Editing a nanobody against a Streptomyces GntR-type protein

The starting design is a nanobody (VHH) modelled against an HTH gntR-type domain-containing protein from Streptomyces.

Target sequence: MIEIDRDSITPMYVQLASALRERIRRGEIPVGRRIPSHYELEQETGGAVSRRTIKSAIEVLATEGIVQGVQGKGVFVIALPEHPPADPSEGDESAD

Starting design: QVQLQESGGGLVQPGGSLRLSCAASGDTSSIDFMGWYRQAPGHQRELVAVKISDDSTHYTESVKGRFTISRDNARKMVYLQMNSLKPEDTAVYYCNAVEYDEDSERDSLIFYWGQGTQVTVSS

This is the structural model for those sequences.
């Protein structure tokens, strides 16, 4: 289950992206494997997040070079994220 | 289907500025995100900037404070203002649009790309 805090100052899409990034970092979703679908993510958050929130979280991971869409197959992990973040320093990773 | 057309590239001296524009046409109602990527010779295509929401923009580190992405009110145009240009900014710049297709049998991200516009920064 992914716990989302609607009352946090951290946007929900950032919280969701962080949860997925951590699963990938820990090897729970290996490079080359598909991430959960929007339906699965809705279930894992107990319905706490909208479709728009899910889309934004996935886009964040895609811009970080961690995931990529494969037409007809899903969204796949293509690289590991950097080590556990310090909050503001997260953005020093190149989009390579 | 979405078509993207970039413009505004060119040759500029170090320290100069350029403003790139991208017009989206076709079935633009399906677009979830728009942004800019670039590809230099010998390098992979990399993110430059993307609008996540009205309040959230992601930039690659090397362009922070120098580049600004913005959108037209109608949300059919996206711009990249590039200031304090450096030789390492030399690349083909691509407009990008992303559709998140959650209604198919599987989720997918569908990326649409423009043809690219050359930016060359040389002394």
């Amino acid at each position: 289950m992914i716990e989302i805090d609607r009352d946090s100052i951290t946007p929900m899409y950032v919280q969701l992206a962080s949860a997925l990034r951590e699963r990938i970092r820990r090897g729970e979703i290996p490079v080359g494997r598909r991430i959960p679908s929007h339906y699965e993510l809705e279930q894992e958050t107990g319905g706490a997040v909208s479709r728009r929130t899910i889309k934004s979280a996935i886009e964040v991971l895609a811009t970080e070079g961690i995931v990529q869409g494969v037409q007809g197959k899903g969204v796949f992990v293509i690289a590991l994220p950097e080590h556990p973040p310090a909050d503001p320093s997260e953005g020093d990773e190149s989009a390579d | 289907q979405v078509q993207l057309q970039e413009s505004g590239g060119g040759l500029v001296q170090p320290g100069g500025s350029l403003r790139l524009s991208c017009a989206a046409s076709g079935d633009t109602s399906s677009i979830d995100f728009m942004g800019w990527y670039r590809q230099a010779p010998g390098h992979q295509r990399e993110l430059v900037a993307v609008k996540i929401s009205d309040d959230s923009t992601h930039y690659t580190e090397s362009v922070k404070g120098r580049f600004t992405i913005s959108r037209d009110n109608a949300r059919k145009m996206v711009y990249l203002q590039m200031n304090s240009l450096k030789p390492e900014d030399t690349a083909v710049y691509y407009c990008n649009a992303v559709e998140y297709d959650e209604d198919s049998e599987r989720d997918s991200l569908i990326f649409y790309w423009g043809q690219g516009t050359q930016v060359t920064v040389s002394s």

Residues are numbered sequentially along each chain, without an antibody numbering scheme. All structures and binding outcomes here are computational estimates, and none has been measured.

The nanobody sits across a target helix bearing Lys55, Ser56, Ile58, Glu59 and Thr63. In its CDR1, Asp32 pairs with Lys55 and Phe33 lies against the helix. Its CDR2 reaches the target's Tyr13, while framework Leu47 meets the target's Thr63. In CDR3, Tyr100 and Glu102 face the helix, and Asp107 hydrogen-bonds to the target's His38. Each design is made from the running best and compared with it.

1. Q: The binder's Ser56 hydrogen-bonds to the target's Tyr13. What does Ser56→Phe do? A: The design is predicted to bind far more weakly, with no reliable placement on the target. Phenylalanine cannot make that hydrogen bond, and its ring may be too large here. The start remains the running best.

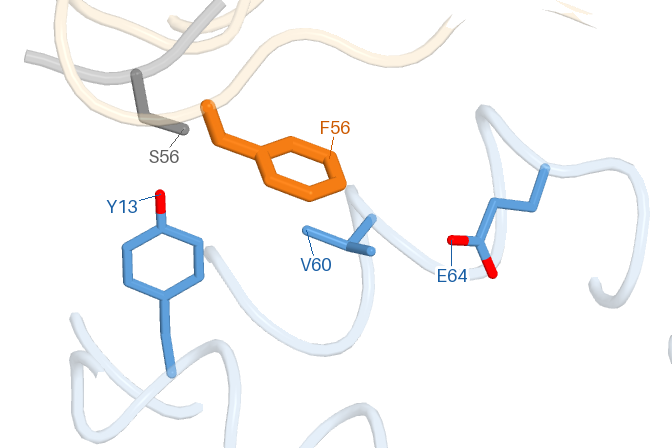
Ser56→Phe near target Tyr13, Val60 and Glu64, with the old side chain gray, the new one orange and target residues blue. Throughout, dashed lines are the polar contacts of just the one model drawn; a bond that most other predictions lack is treated as absent in the text.

2. Q: Binder Ser53 has no lasting target contact, and Tyr100 rests on the target's Lys55 and Ile58. What comes of Ser53→Pro with Tyr100→Phe? A: The pair is computed to be strongly unfavorable and is dropped. The binding position becomes uncertain. Proline may distort the CDR2 backbone, though this design cannot separate the edits.

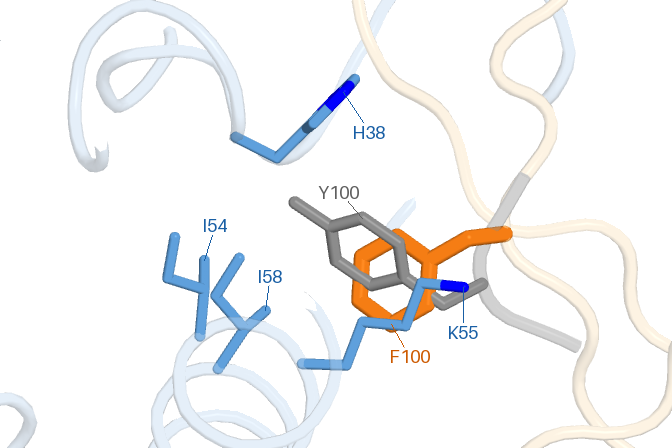
Tyr100→Phe among target His38, Ile54, Lys55 and Ile58.

3. Q: Binder Tyr100 still rests on the target's Lys55 and Ile58, while Phe111 grazes its Ala62. What about Tyr100→Phe with Phe111→Gln? A: The predicted effect is large and positive, making this the running best. Phe100 keeps the tyrosine's partners, and Gln111 makes no steady contact. Elsewhere, binder His58 gains a hydrogen bond to target Tyr13, binder Leu109 leaves target Val75, and binder Arg106 nears the like-charged target Arg34. The interface may have settled differently, but neither edit can take sole credit. Phe100 is evidently tolerated, which casts suspicion on the earlier proline.

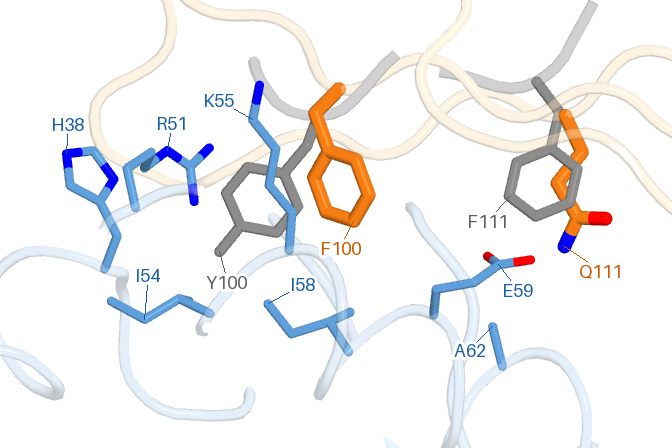
Tyr100→Phe and Phe111→Gln, with target residues including Lys55, Ile58, Glu59 and Ala62.

4. Q: Binder Asp32 now forms salt bridges with the target's Arg52 and Lys55, and Phe33 lies against both, plus Ser56 and Glu59. How do Asp32→Trp and Phe33→Asp fare? A: They are predicted to impair binding severely, leaving no dependable pose, and are discarded. Exchanging the acidic and aromatic positions probably breaks the charge pairing and puts a carboxylate beside the target's Glu59.

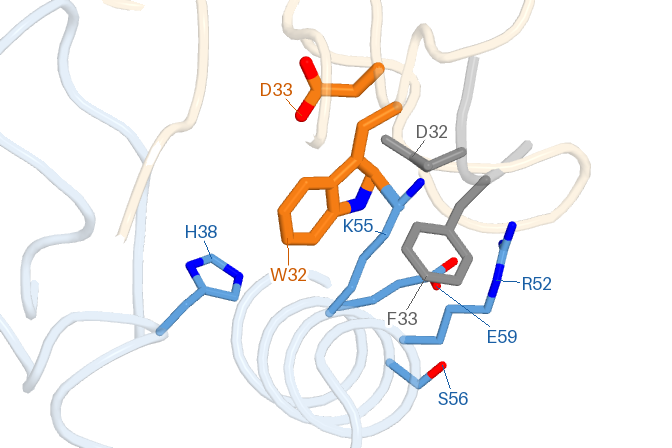
Asp32→Trp and Phe33→Asp beside target Arg52, Lys55, Ser56 and Glu59.

5. Q: Binder Ile52 nestles against the target's Tyr13 and Glu59, and its backbone hydrogen-bonds to the target's Arg52. What follows from Ile52→Asn? A: Binding is predicted to be much weaker, and the complex is poorly defined. Asparagine is similar in size but polar, so the loss of nonpolar contact is a likely cause. Ile52 stays.

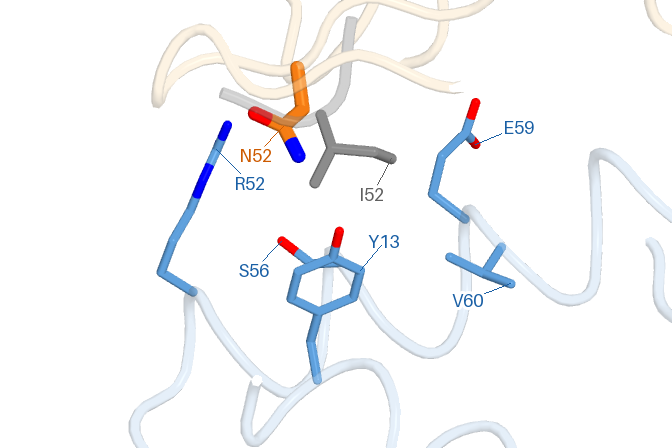
Ile52→Asn, overlaid on the earlier design's pose, near target Tyr13, Arg52 and Glu59.

6. Q: Binder Phe100 touches the target's Lys55 and Ile58, while Arg106 touches its Lys73 and lies near its Arg34. What happens with Phe100→Tyr and Arg106→Glu? A: The predicted effect is negative, so neither is kept. Tyr100 adds contact with target His38, and Glu106 still meets Lys73. However, binder Asp32 loses its salt bridge to target Arg52, and binder Val50 leaves target Glu59. These losses may outweigh relief of the charge repulsion, though which edit causes them is unclear.

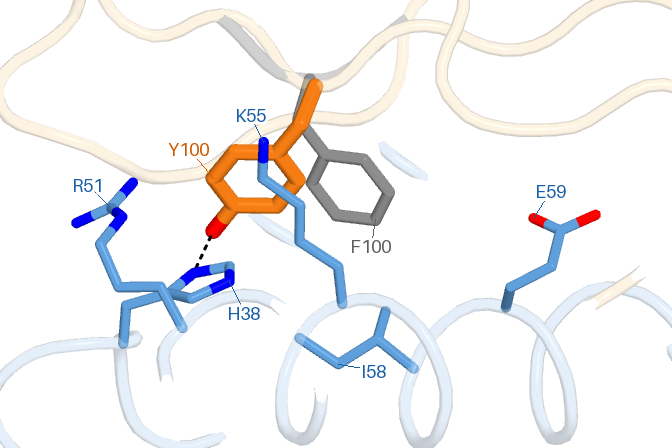
Phe100→Tyr with target His38, Lys55, Ile58 and Glu59.

7. Q: Binder Glu102 forms a salt bridge with the target's Lys55. What is the effect of Glu102→Tyr? A: This design is predicted to bind more tightly and becomes the running best. Tyr102 lies against the target's His38, Ile54 and Lys55. Binder Phe100 also reaches target Glu59, and binder Arg106 is no longer close to target Arg34. A broad ring covering this partly nonpolar patch seems worth more than an exposed salt bridge.

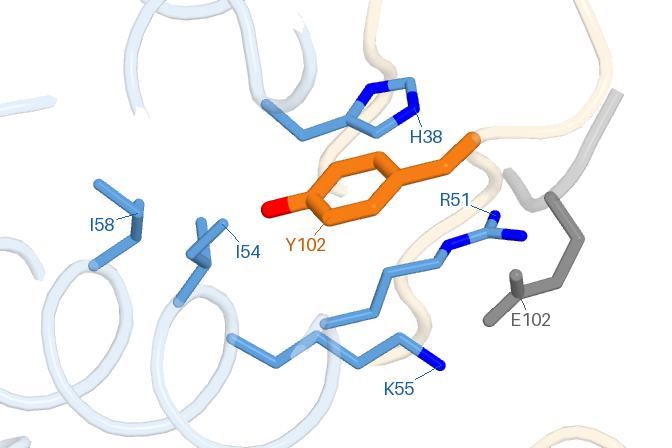
Glu102→Tyr among target His38, Arg51, Ile54 and Lys55.

8. Q: Binder Phe100 now contacts the target's Lys55, Ile58 and Glu59, and Asp103 only brushes its Arg51. What do Phe100→Tyr and Asp103→Asn bring? A: The computed result is very unfavorable, and the running best stands. Tyr100 loses Glu59, Asn103 has no stable partner, and binder Tyr102 slips off target Ile54. The added hydroxyl may unsettle the neighboring rings, or the lost negative charge may matter near Arg51.

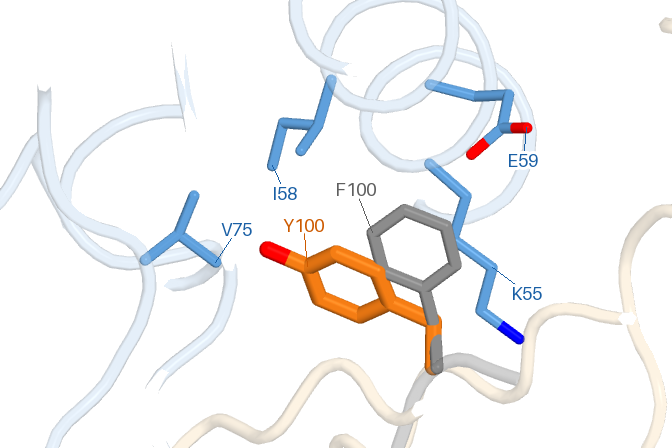
Phe100→Tyr beside target Lys55, Ile58, Glu59 and Val75.

9. Q: Binder Tyr102 covers the target's His38, Ile54 and Lys55. How does Tyr102→Asp compare? A: It is predicted to impair binding, so tyrosine is retained. Asp102 touches His38 and forms a salt bridge with target Arg51, but gives up Ile54 and Lys55. Binder Phe100 loses target Glu59, and binder Arg106 returns toward target Arg34. Both acids tried here trail tyrosine, suggesting that coverage matters more than charge.

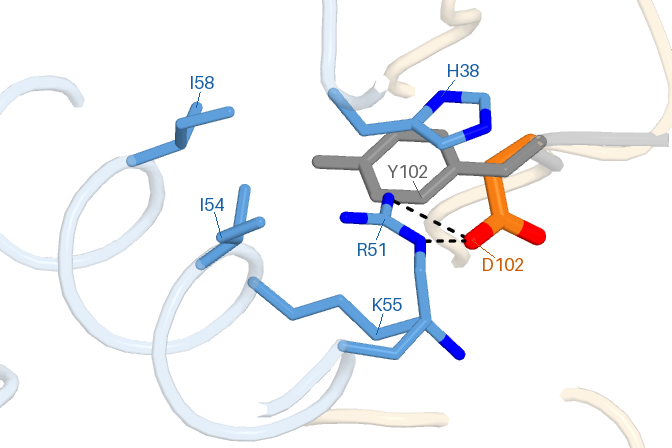
Tyr102→Asp near target His38, Arg51, Ile54 and Lys55.

10. Q: Binder Ile52 meets the target's Tyr13 and Glu59, and Phe100 meets its Lys55, Ile58 and Glu59. Where do Ile52→Arg and Phe100→Ala lead? A: They lead to a steep fall in predicted binding and no trustworthy docking, so both are set aside. Arginine could in principle pair with Glu59, but it may fit poorly, while alanine removes the ring from the helix. Either could be responsible.

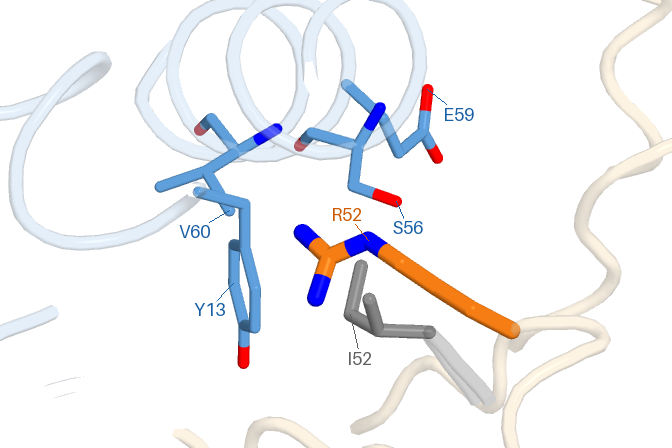
Ile52→Arg, superimposed on the earlier design's pose, with target Tyr13, Ser56, Glu59 and Val60.

11. Q: Binder Phe100 lies on that same stretch of helix, and Arg106 hydrogen-bonds to the backbone of the target's Gly72. What of Phe100→His with Arg106→Gln? A: The predicted effect is strongly negative, with no clear binding position, and the pair is dropped. Histidine may be too polar for target Ile58, and the shorter glutamine may not reach Gly72. Their separate contributions are unknown.

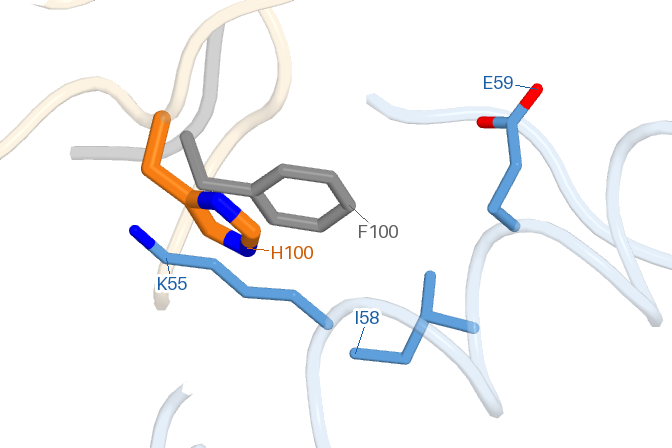
Phe100→His beside target Lys55, Ile58 and Glu59.

12. Q: Binder Asp32 touches the target's Lys55 and forms a salt bridge with it. What does Asp32→Arg do? A: Much weaker binding is predicted, and the nanobody finds no settled position. An attractive charge pair is replaced by two positive side chains, which probably repel. Asp32 is kept.

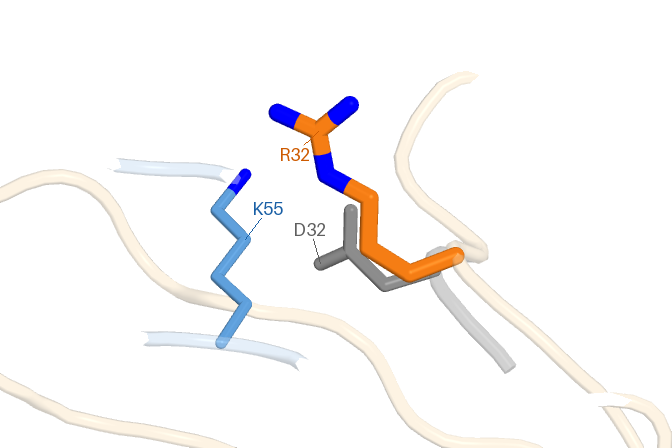
Asp32→Arg, laid onto the earlier design's pose, next to target Lys55.

13. Q: Binder Asp103 skims the target's Arg51. Asp107 touches the target's Ser37, hydrogen-bonds to the side chain and backbone of its His38, and makes a backbone hydrogen bond with its Gly74. How do Asp103→Glu and Asp107→Gly fare? A: Together they are computed to be highly unfavorable and are not carried forward. Glu103 holds no steady contact, and Gly107 merely grazes target Lys73 and Gly74. Binder Phe100 and Tyr102 lose target Glu59 and Ile54, respectively, and binder Arg106 approaches target Arg34. Losing Asp107's hydrogen bonds plausibly loosens CDR3, although that edit is not tested alone.

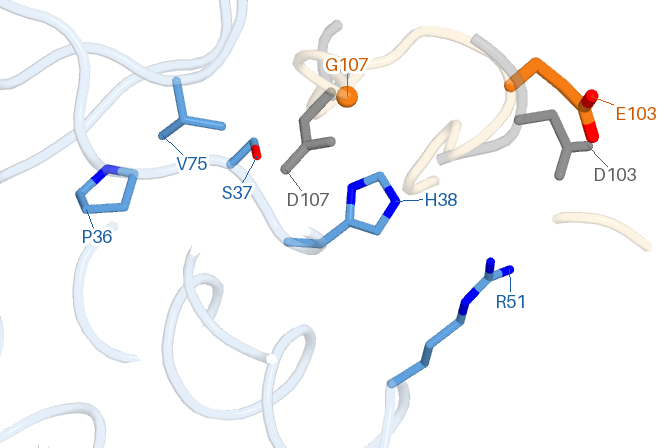
Asp103→Glu and Asp107→Gly, with target Pro36, Ser37, His38, Arg51 and Val75.

14. Q: Binder Phe33 spans the target's Lys55, Ser56 and Glu59. What results from Phe33→Ile? A: The edit is predicted to impair binding greatly, and the pose becomes unreliable. Isoleucine is also hydrophobic, so the flat shape and reach of the ring probably matter. Phe33 remains.

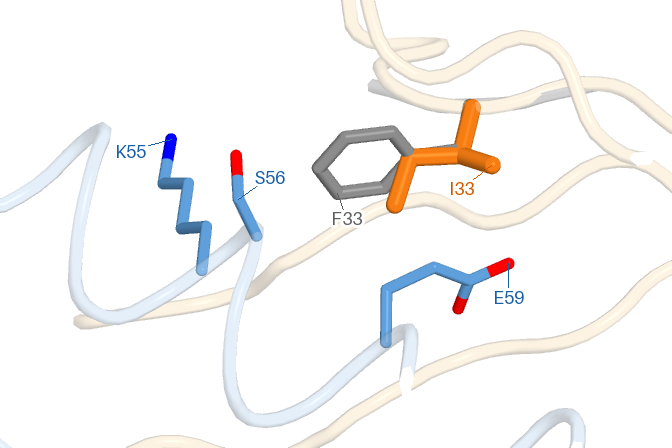
Phe33→Ile, overlaid on the earlier design's pose, against target Lys55, Ser56 and Glu59.

15. Q: Binder Ile52 sits against the target's Tyr13 and Glu59. What about Ile52→Trp? A: The design is predicted to bind far more weakly, without a well-defined complex, and is discarded. Tryptophan may simply be too bulky. Taken with the asparagine and arginine designs, this suggests a site suited to a compact, nonpolar side chain.

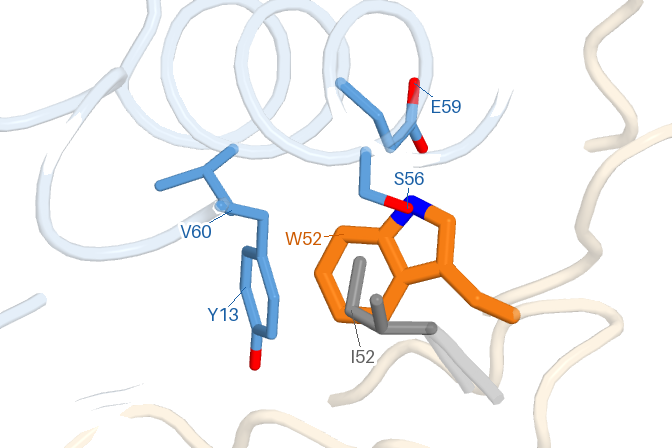
Ile52→Trp, superimposed on the earlier design's pose, near target Tyr13, Ser56, Glu59 and Val60.

16. Q: Binder Asp32 pairs with the target's Lys55. What changes with Asp32→Asn? A: The predicted effect is large and negative, and no convincing pose emerges. Asparagine keeps nearly the same shape while removing the charge, which points to the salt bridge as the important feature. The running best is unchanged.

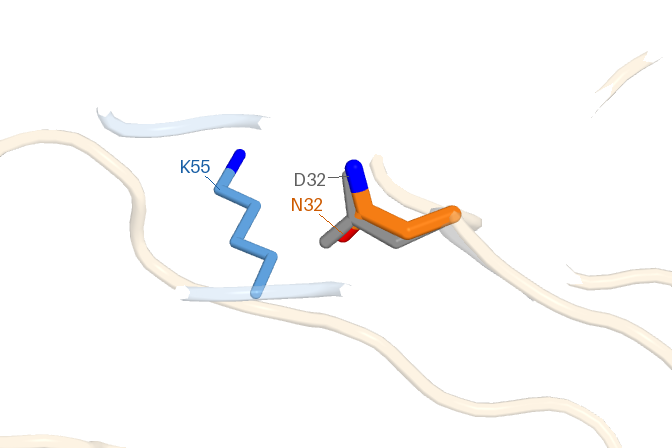
Asp32→Asn, laid onto the earlier design's pose, beside target Lys55.

17. Q: Binder Phe100 contacts the target's Lys55, Ile58 and Glu59. What does Phe100→Lys give? A: It is computed to be very unfavorable, leaving the placement uncertain, and is not kept. Lysine might pair with Glu59, but it would also bring positive charge near Lys55 and probably cover Ile58 less well than a ring.

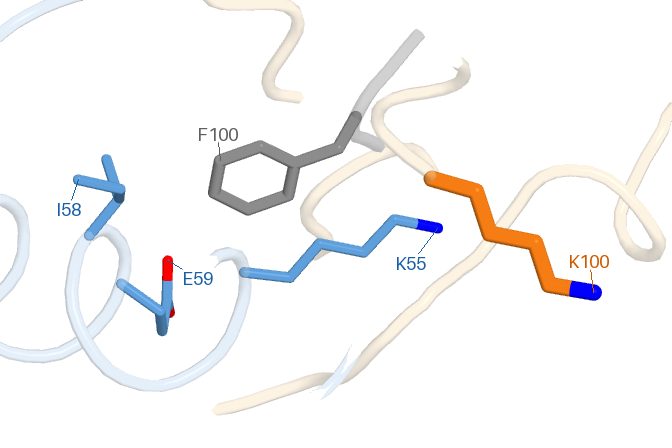
Phe100→Lys, overlaid on the earlier design's pose, with target Lys55, Ile58 and Glu59.

The overall best is design 7, carrying Tyr100→Phe, Glu102→Tyr and Phe111→Gln. It is predicted to bind far more tightly than the start, and its interface is modelled with confidence.

Final design: QVQLQESGGGLVQPGGSLRLSCAASGDTSSIDFMGWYRQAPGHQRELVAVKISDDSTHYTESVKGRFTISRDNARKMVYLQMNSLKPEDTAVYYCNAVEFDYDSERDSLIQYWGQGTQVTVSS

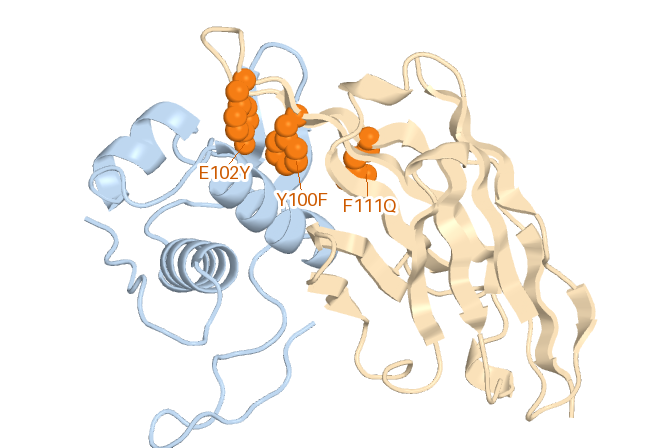
The final complex, with the target pale blue, the binder pale orange and side chains that differ from the start as orange spheres.

What does this target want from a binder? The predictions favor surrounding the target's Lys55 with an acid at binder position 32 and aromatic rings at 33, 100 and 102. Phenylalanine suits 33 and 100, although its advantage over tyrosine at 100 is never isolated. Tyrosine at 102 extends the coverage to the target's His38 and Ile54.

Around the target's Tyr13, the predictions favor the binder's compact, nonpolar Ile52 and small, hydrogen-bonding Ser56, with binder His58 supplying another hydrogen bond. Binder Asp107 appears to anchor CDR3 at the target's His38 and Gly74, on evidence from a paired edit.

The changes to avoid, by these predictions, are neutralizing or reversing the charge at binder position 32, removing the rings at 33, 100 or 102, adding bulk at 52 or 56, and making 52 polar.